# A nanobody against holo-[acyl-carrier-protein] synthase

The target is holo-[acyl-carrier-protein] synthase from Eggerthellaceae.

Target sequence: MIIGIGTDILEHEQLAALDGKWDDAFFRRTFTPAEHAEALASTNPLHYFAGRFCVKESVIKAFNGWAETAQMKDIETLSDPTGEPRVYMRGALEGVLPDDTHVHVSISHDKHFSVAFVVGERP

Starting nanobody, numbered sequentially: EVQLVESGGGLVQPGGSLRLSCAASGRTDGIRSLGWFRQAPGKGRELVASIFWSVANTYYPDSVEGRFTISRDNAKRMVYLQMNSLRAEDTAVYYCAAGAGVYFGKGPDYWGQGTQVTVSS

The two are predicted to dock like this:
């Protein structure tokens, strides 16, 4: 049973003024240390951050009302060993979703945009 | 289209406090960022506080962090700036701003008319 759907699209130019300024309060307060480490290991950190930001917004849209007190860092996306993105609820969002909830995510990029799509489902 | 109207500016002594309010009206769909900018005489506008529309994240430059607090009340369509421990260098016109961009990327799309804050003995 699908219990939520969210999507978000972000033009990379929105973040261009911050490119390379990874210590800026925006990056420090929006992304976890693990997300930072993955971004900086990637071939294009700005695009990586944009994609992970889209996931955060997509999760908020998918589960509206559950994330009203959330911080962006409470939604963490990391690559598993096979390279697939996995979403984790941290901090204030730990335990807010039922234990049998599955959160699926897909991320895509082109030269100018990142997009994310999130589906929450339960049996 | 969003319309923004500021209030709460005035004259205050160093060390004092002021609370600015911003009433938002119109269509807010697509807004990602709300915030406050200021412009001191002879200077450009600078961001002093930002808050996301969708989540509780707030952002401040070092010059005001710990002294200024942004908040919002979406039910009342209000944005607030609490300014404490005010200093002479905080003297400026303060503008409420809103934008579709992340962290005001590519600049705000909507501005209020501004409210004067003067910190003087």

All structures and changes in binding described here are computed, and none has been measured.

## CDR2 beside the target's Arg29

Step 1 makes the edit Y59N in the starting design, which serves as the current lead. The binder's Tyr59 lies against the target's Ala25, Phe26 and Arg29 and hydrogen-bonds to Thr30. The variant ranks worse. Asn59 only grazes this patch and loses the hydrogen bond, probably because a short amide cannot match the ring's reach or surface.

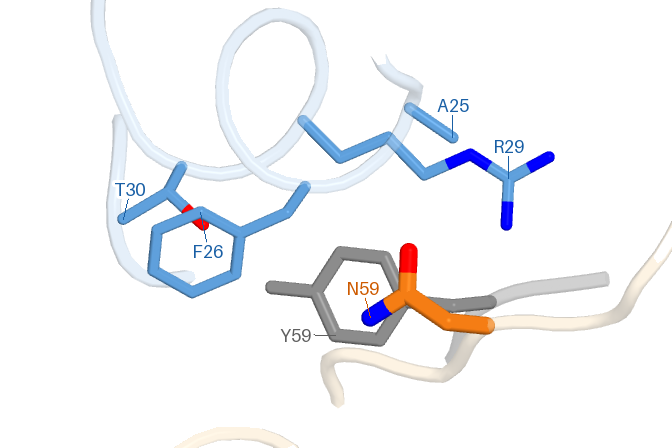
Y59N near the target's Ala25, Phe26, Arg29 and Thr30, with the old side chain gray, the new one orange and target residues blue. In every panel, a dashed line is a polar contact in that particular model; the text follows the consensus of the predictions, so the two can differ.

Step 2 tries N57S. The binder's Asn57 hydrogen-bonds to the target backbone at Arg29 and Met72 and rests against Gln71 and Met72. This design ranks far worse. Serine makes neither bond, and the neighboring Ala56 loses its backbone bond to the target's Ala70. Polarity alone seems insufficient here.

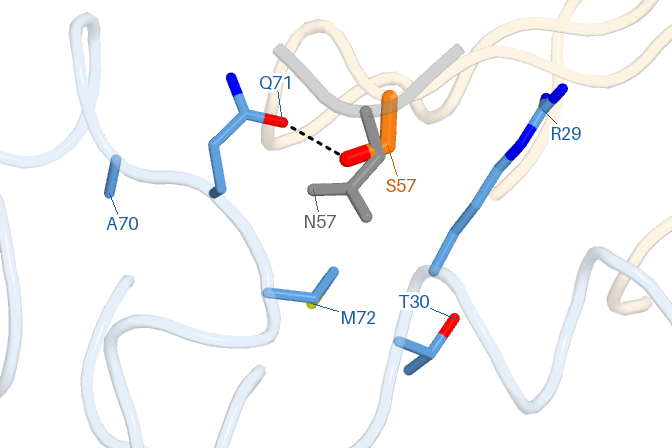
N57S among the target's Arg29, Thr30, Gln71 and Met72.

## The hydrophobic patch, the acidic site and their borders

Step 3 combines V102Y and K106Q in CDR3. Val102 nestles among the target's Leu10, Leu15, Phe26 and Phe53, with its backbone bonded to Gln14, while Lys106 forms a salt bridge with the target's Glu11. The pair ranks far worse. No reliable binding arrangement emerges, so crowding by tyrosine and loss of the charge remain equally possible causes.

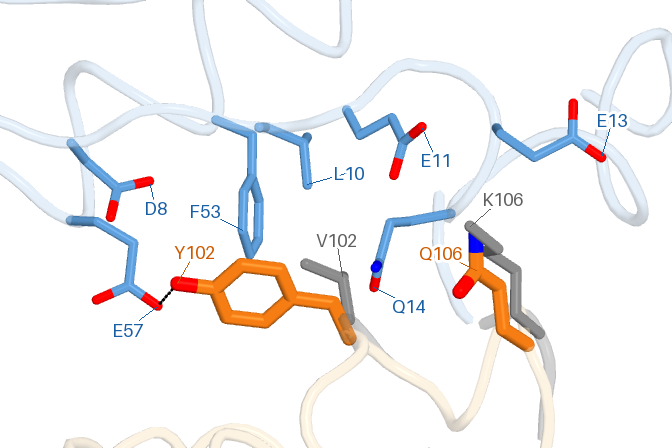
V102Y and K106Q with the target's Leu10, Glu11, Gln14 and Phe53.

Step 4 pairs R32Y with Y103H. Arg32, in CDR1, forms salt bridges with the target's Asp8 and Glu57 and bonds to the Ile9 backbone; Tyr103 leans on the target's Leu18 and Phe26. The result ranks far worse, and the nanobody's placement is uncertain. Removing a positive charge from between acidic groups is a plausible cause, though histidine may contribute.

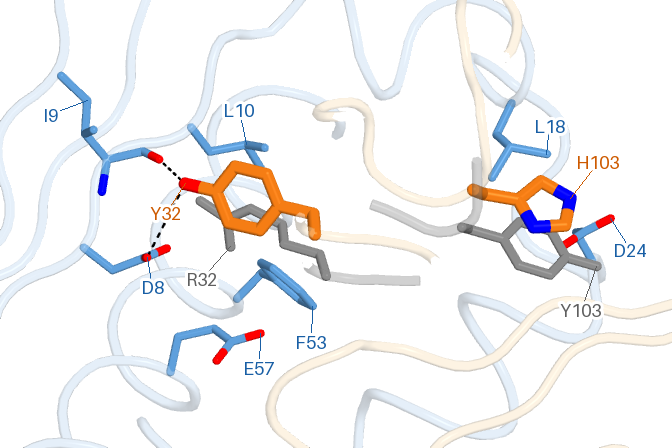
R32Y and Y103H with the target's Asp8, Ile9, Leu18 and Glu57.

In step 5, N57Q replaces the asparagine bonded to the target's Arg29 and Met72, and Y103V removes the ring lying on Leu18 and Phe26. The design ranks about the same and is not kept. Gln57 preserves the bond to the Met72 backbone and adds one to Thr30, while Val103 only brushes Phe26. Either both edits are tolerated or their effects cancel.

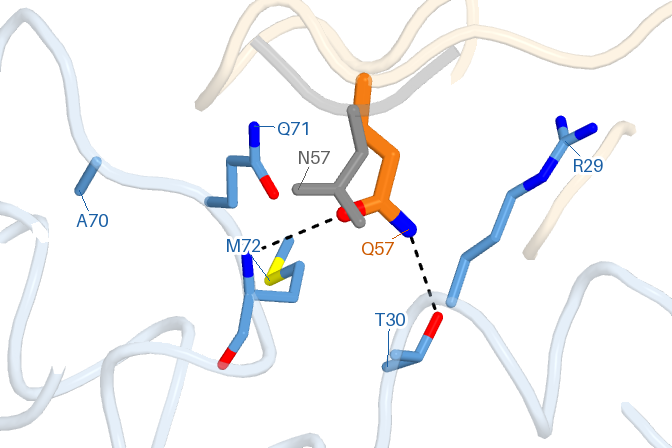
N57Q near the target's Arg29, Thr30 and Met72.

Step 6 brings F52M and V102F. Phe52, in CDR2, touches the target's Phe26, Phe53 and Met72, and Val102 shares the same phenylalanines. Together the edits rank worse. Met52 retains only Phe26, and Phe102 keeps valine's hydrophobic partners but lacks its backbone bond to Gln14. The patch can evidently admit a ring at 102, and either loss could explain the decline.

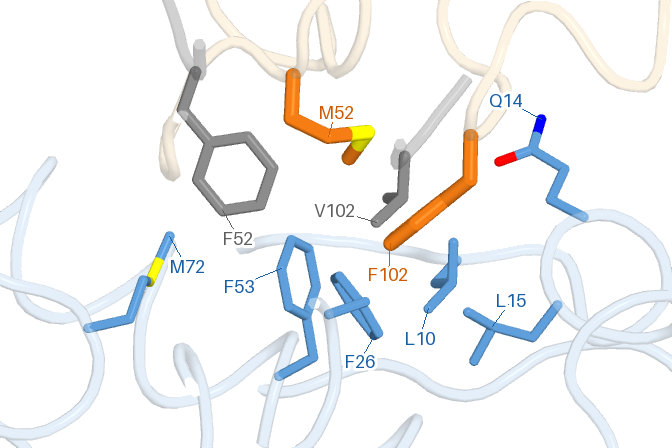
V102F and F52M with the target's Leu10, Leu15, Phe26, Phe53 and Met72.

Step 7, V102G, strips away the side chain that sits among the target's Leu10, Leu15, Phe26 and Phe53. It ranks far worse. Glycine scarcely meets the target, and the binder's Ser54 loses its hydrogen bond to the target's Glu57. Valine probably both covers nonpolar surface and steadies the loop.

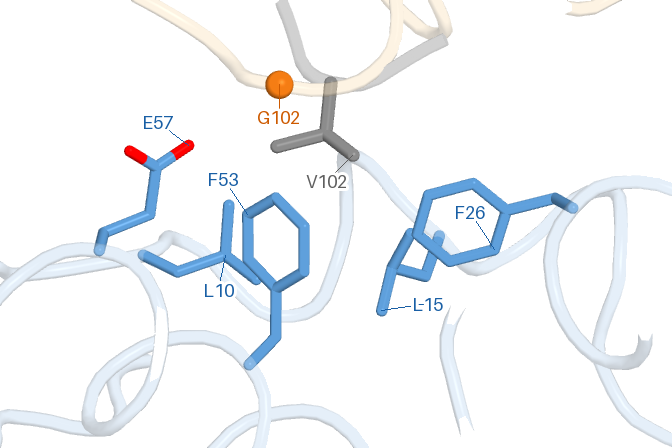
V102G beside the target's Leu10, Leu15, Phe26 and Phe53.

Step 8 applies R32N alone, replacing the arginine that engages the target's Asp8, Ile9 and Glu57. The variant ranks far worse, with no dependable model of the complex. Asparagine can donate hydrogen bonds but is short and neutral, which suggests that this site needs arginine's reach, its charge or both.

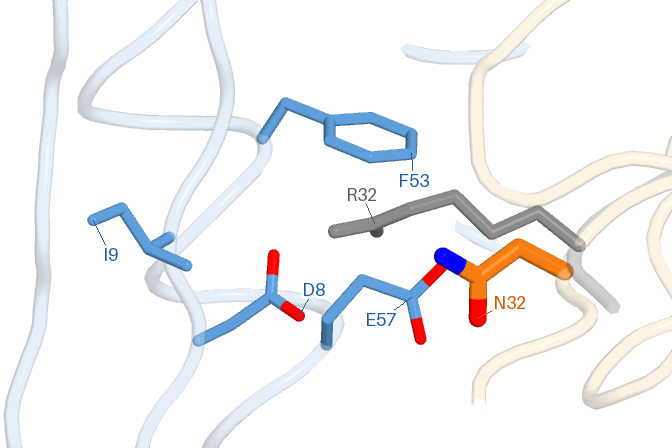
R32N with the target's Asp8, Ile9 and Glu57.

## CDR2 around the target's Met72

Step 9 is N57L, exchanging the amide bonded to the target's Arg29 and Met72 for a hydrocarbon of similar size. Leucine ranks far worse. It makes only glancing contact with Arg29 and Thr30, and the binder's Ala56 again parts from Ala70. As with serine, losing the bond to the Met72 backbone may loosen the loop.

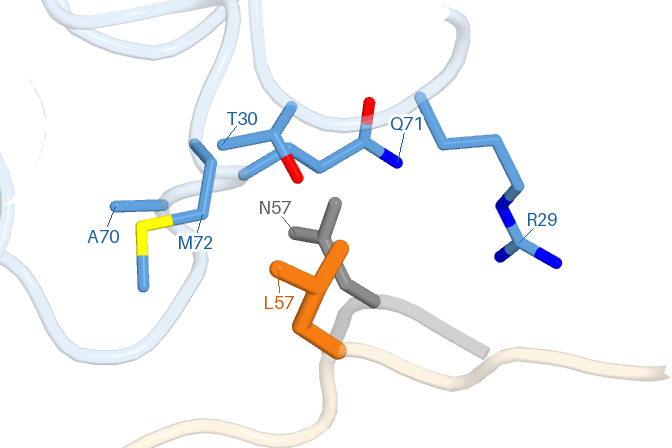
N57L among the target's Arg29, Thr30, Ala70 and Met72.

Step 10 makes V55A, shortening a side chain that touches the target's Ile60, Ala70 and Met72. This ranks better and becomes the current lead. Ala55 keeps only Met72, but the binder's framework residue Asn74 now contacts the target's Glu68 and bonds to it through its backbone. The smaller residue may let the nanobody settle closer to this target loop.

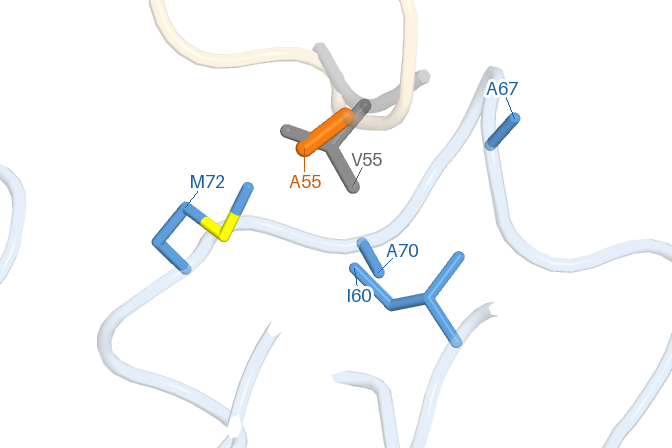
V55A near the target's Ile60, Ala67, Ala70 and Met72.

Step 11 joins F52M to Y103F. The original rings meet at the target's Phe26, with Phe52 also touching Phe53 and Met72, and Tyr103 touching Leu18. The combination ranks far worse. Met52 holds only Phe53, Phe103 just skims Gln14, and Ala55 leaves Met72, although CDR3 gains contacts at the target's Gln14 and Leu15. Methionine covers less of the patch in both designs that carry it, but its effect is never isolated.

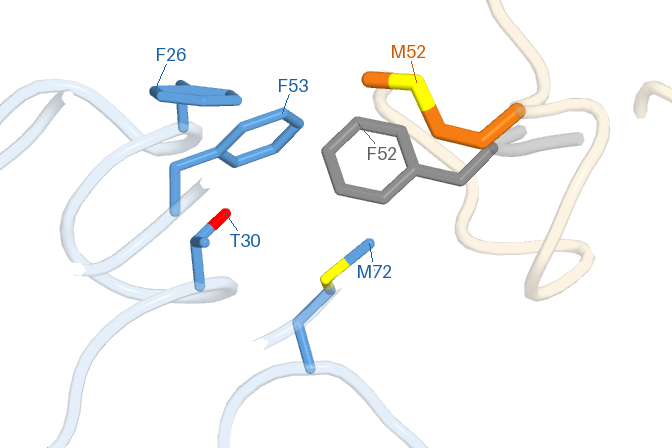
F52M with the target's Phe26, Thr30, Phe53 and Met72.

Step 12 introduces S33I and N57T. Ser33, in CDR1, has no lasting contact with the target, while Asn57 bonds to the target backbone at Arg29 and Met72. The pair ranks better, and both edits enter the current lead. Thr57 keeps the Met72 bond, adds one to Gln71 and lies against Arg29 and Met72, although the binder's hydrogen bonds to Ala67 and Glu68 disappear. Threonine's methyl group may position its hydroxyl as serine cannot. Ile33 still has no steady partner but could act within the nanobody, so the credit cannot be divided.

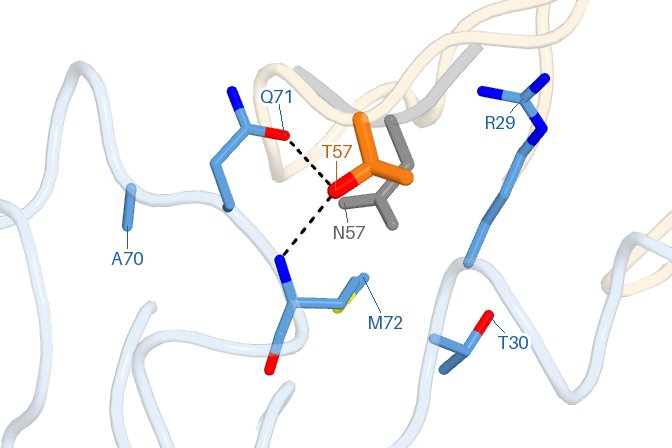
N57T among the target's Arg29, Gln71 and Met72.

## The rim and the central patch

Step 13 tests A56R with G101S. Ala56 shares a backbone hydrogen bond with the target's Ala70, and Gly101, in CDR3, lightly touches the target's Gln14. The ranking is essentially unchanged, and the current lead stays. Arg56 keeps the Ala70 bond, bonds to the Glu68 backbone and meets Thr69, while Ser101 settles against Gln14. These added contacts may only repay the cost of immobilizing a long, flexible side chain.

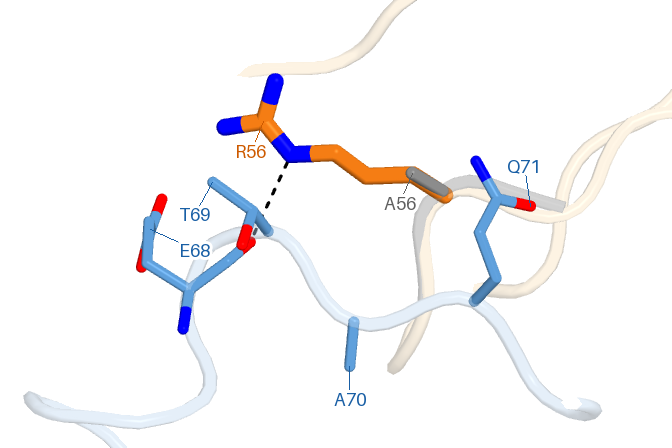
A56R along the target's Glu68, Thr69, Ala70 and Gln71.

Step 14 combines A100K with G101S, at CDR3 positions that both make only faint contact with the target's Gln14. This design ranks better and takes over as the current lead. Ser101 again rests on Gln14, whereas Lys100 hardly engages it. Serine might stiffen the loop and lysine might complement nearby acidic residues, but the contacts do not explain the gain, and neither edit is tested alone.

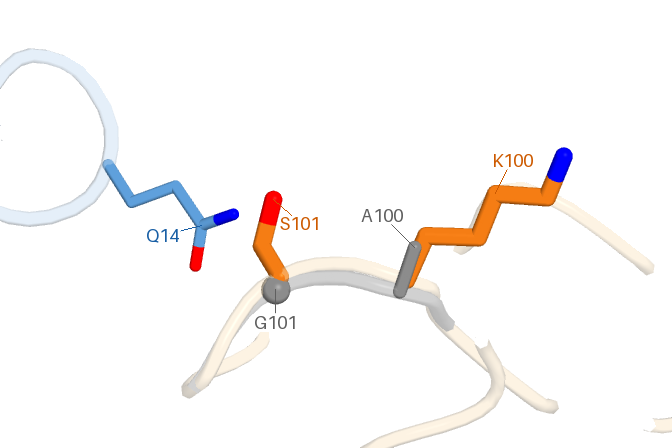
G101S and A100K beside the target's Gln14.

Step 15 makes T58W and V102R. Thr58, in CDR2, bonds through its backbone to the target's Arg29, and Val102 occupies the patch around the target's Leu10 and Phe53. The variant ranks far worse, and no trustworthy complex is predicted. A charge would likely be costly among these nonpolar groups, though the bulky tryptophan may also interfere.

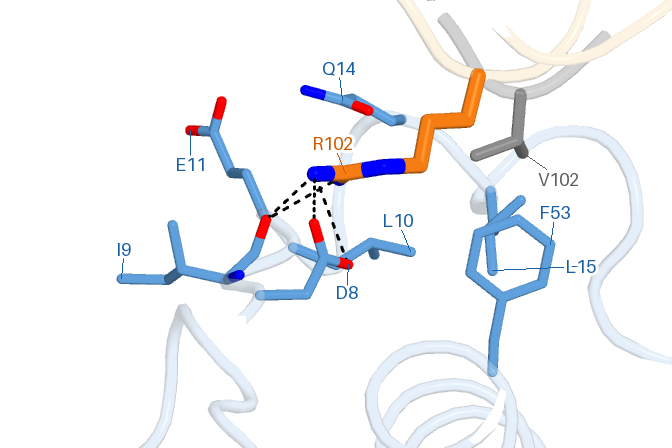
V102R with the target's Leu10, Gln14, Leu15 and Phe53.

Step 16 pairs S54Y with T58E in CDR2. Ser54 hydrogen-bonds to the target's Glu57, and Thr58 makes its backbone bond to Arg29. The design ranks worse. Tyr54 lies against the target's Glu57 and Lys61 without the hydrogen bond, while Glu58 keeps the backbone bond but gains no salt bridge. The lost polar contact is a reasonable suspect, though the edits cannot be separated.

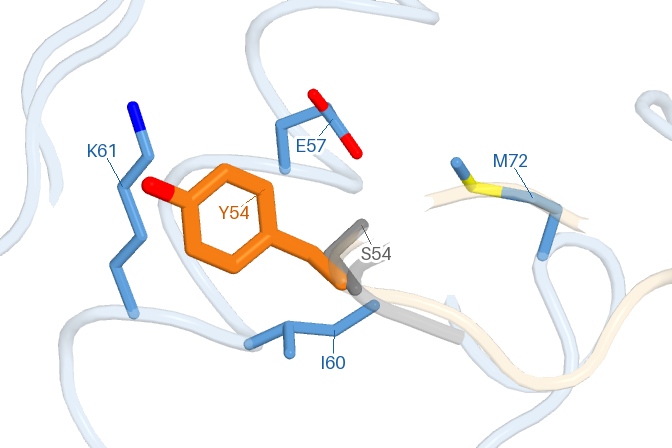
S54Y near the target's Glu57, Ile60, Lys61 and Met72.

## What the target asks of a binder

The best design comes from step 14 and carries S33I, V55A, N57T, A100K and G101S. It ranks far better than the start, and its interface is predicted with confidence.

Final sequence: EVQLVESGGGLVQPGGSLRLSCAASGRTDGIRILGWFRQAPGKGRELVASIFWSAATTYYPDSVEGRFTISRDNAKRMVYLQMNSLRAEDTAVYYCAAGKSVYFGKGPDYWGQGTQVTVSS

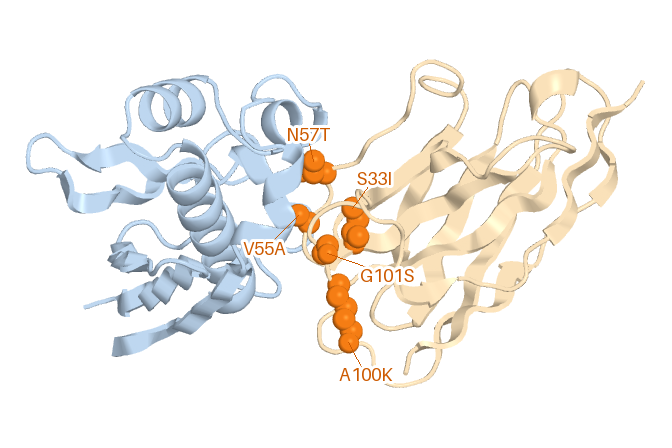
The final complex, with the target pale blue, the binder pale orange and side chains that differ from the start as orange spheres.

The predictions favor a charged anchor beside a hydrophobic center. The binder's Arg32 supplies a long, positive side chain for the target's Asp8 and Glu57. Compact, nonpolar Val102 covers the target's Leu10, Leu15, Phe26 and Phe53, and aromatic Phe52 extends that cover to Met72, although the case for Phe52 rests on paired edits.

In CDR2, the models prefer a small residue at 55, an aromatic ring at 59 against the target's Ala25 and Arg29, and a side chain at 57 that bonds to the target's Met72 backbone, as threonine, asparagine and glutamine do. Ser54 offers a small hydrogen-bond donor to the target's Glu57. Positions 56 and 58 bond through their backbones, and position 103 tolerates valine in one pairing. Ile33, Lys100 and Ser101 belong to improved designs, with their individual roles unresolved.

The predictions most clearly disfavor asparagine at 32 or 59, serine or leucine at 57, and glycine at 102. Larger or charged residues at 102 also fare poorly, though always alongside another edit.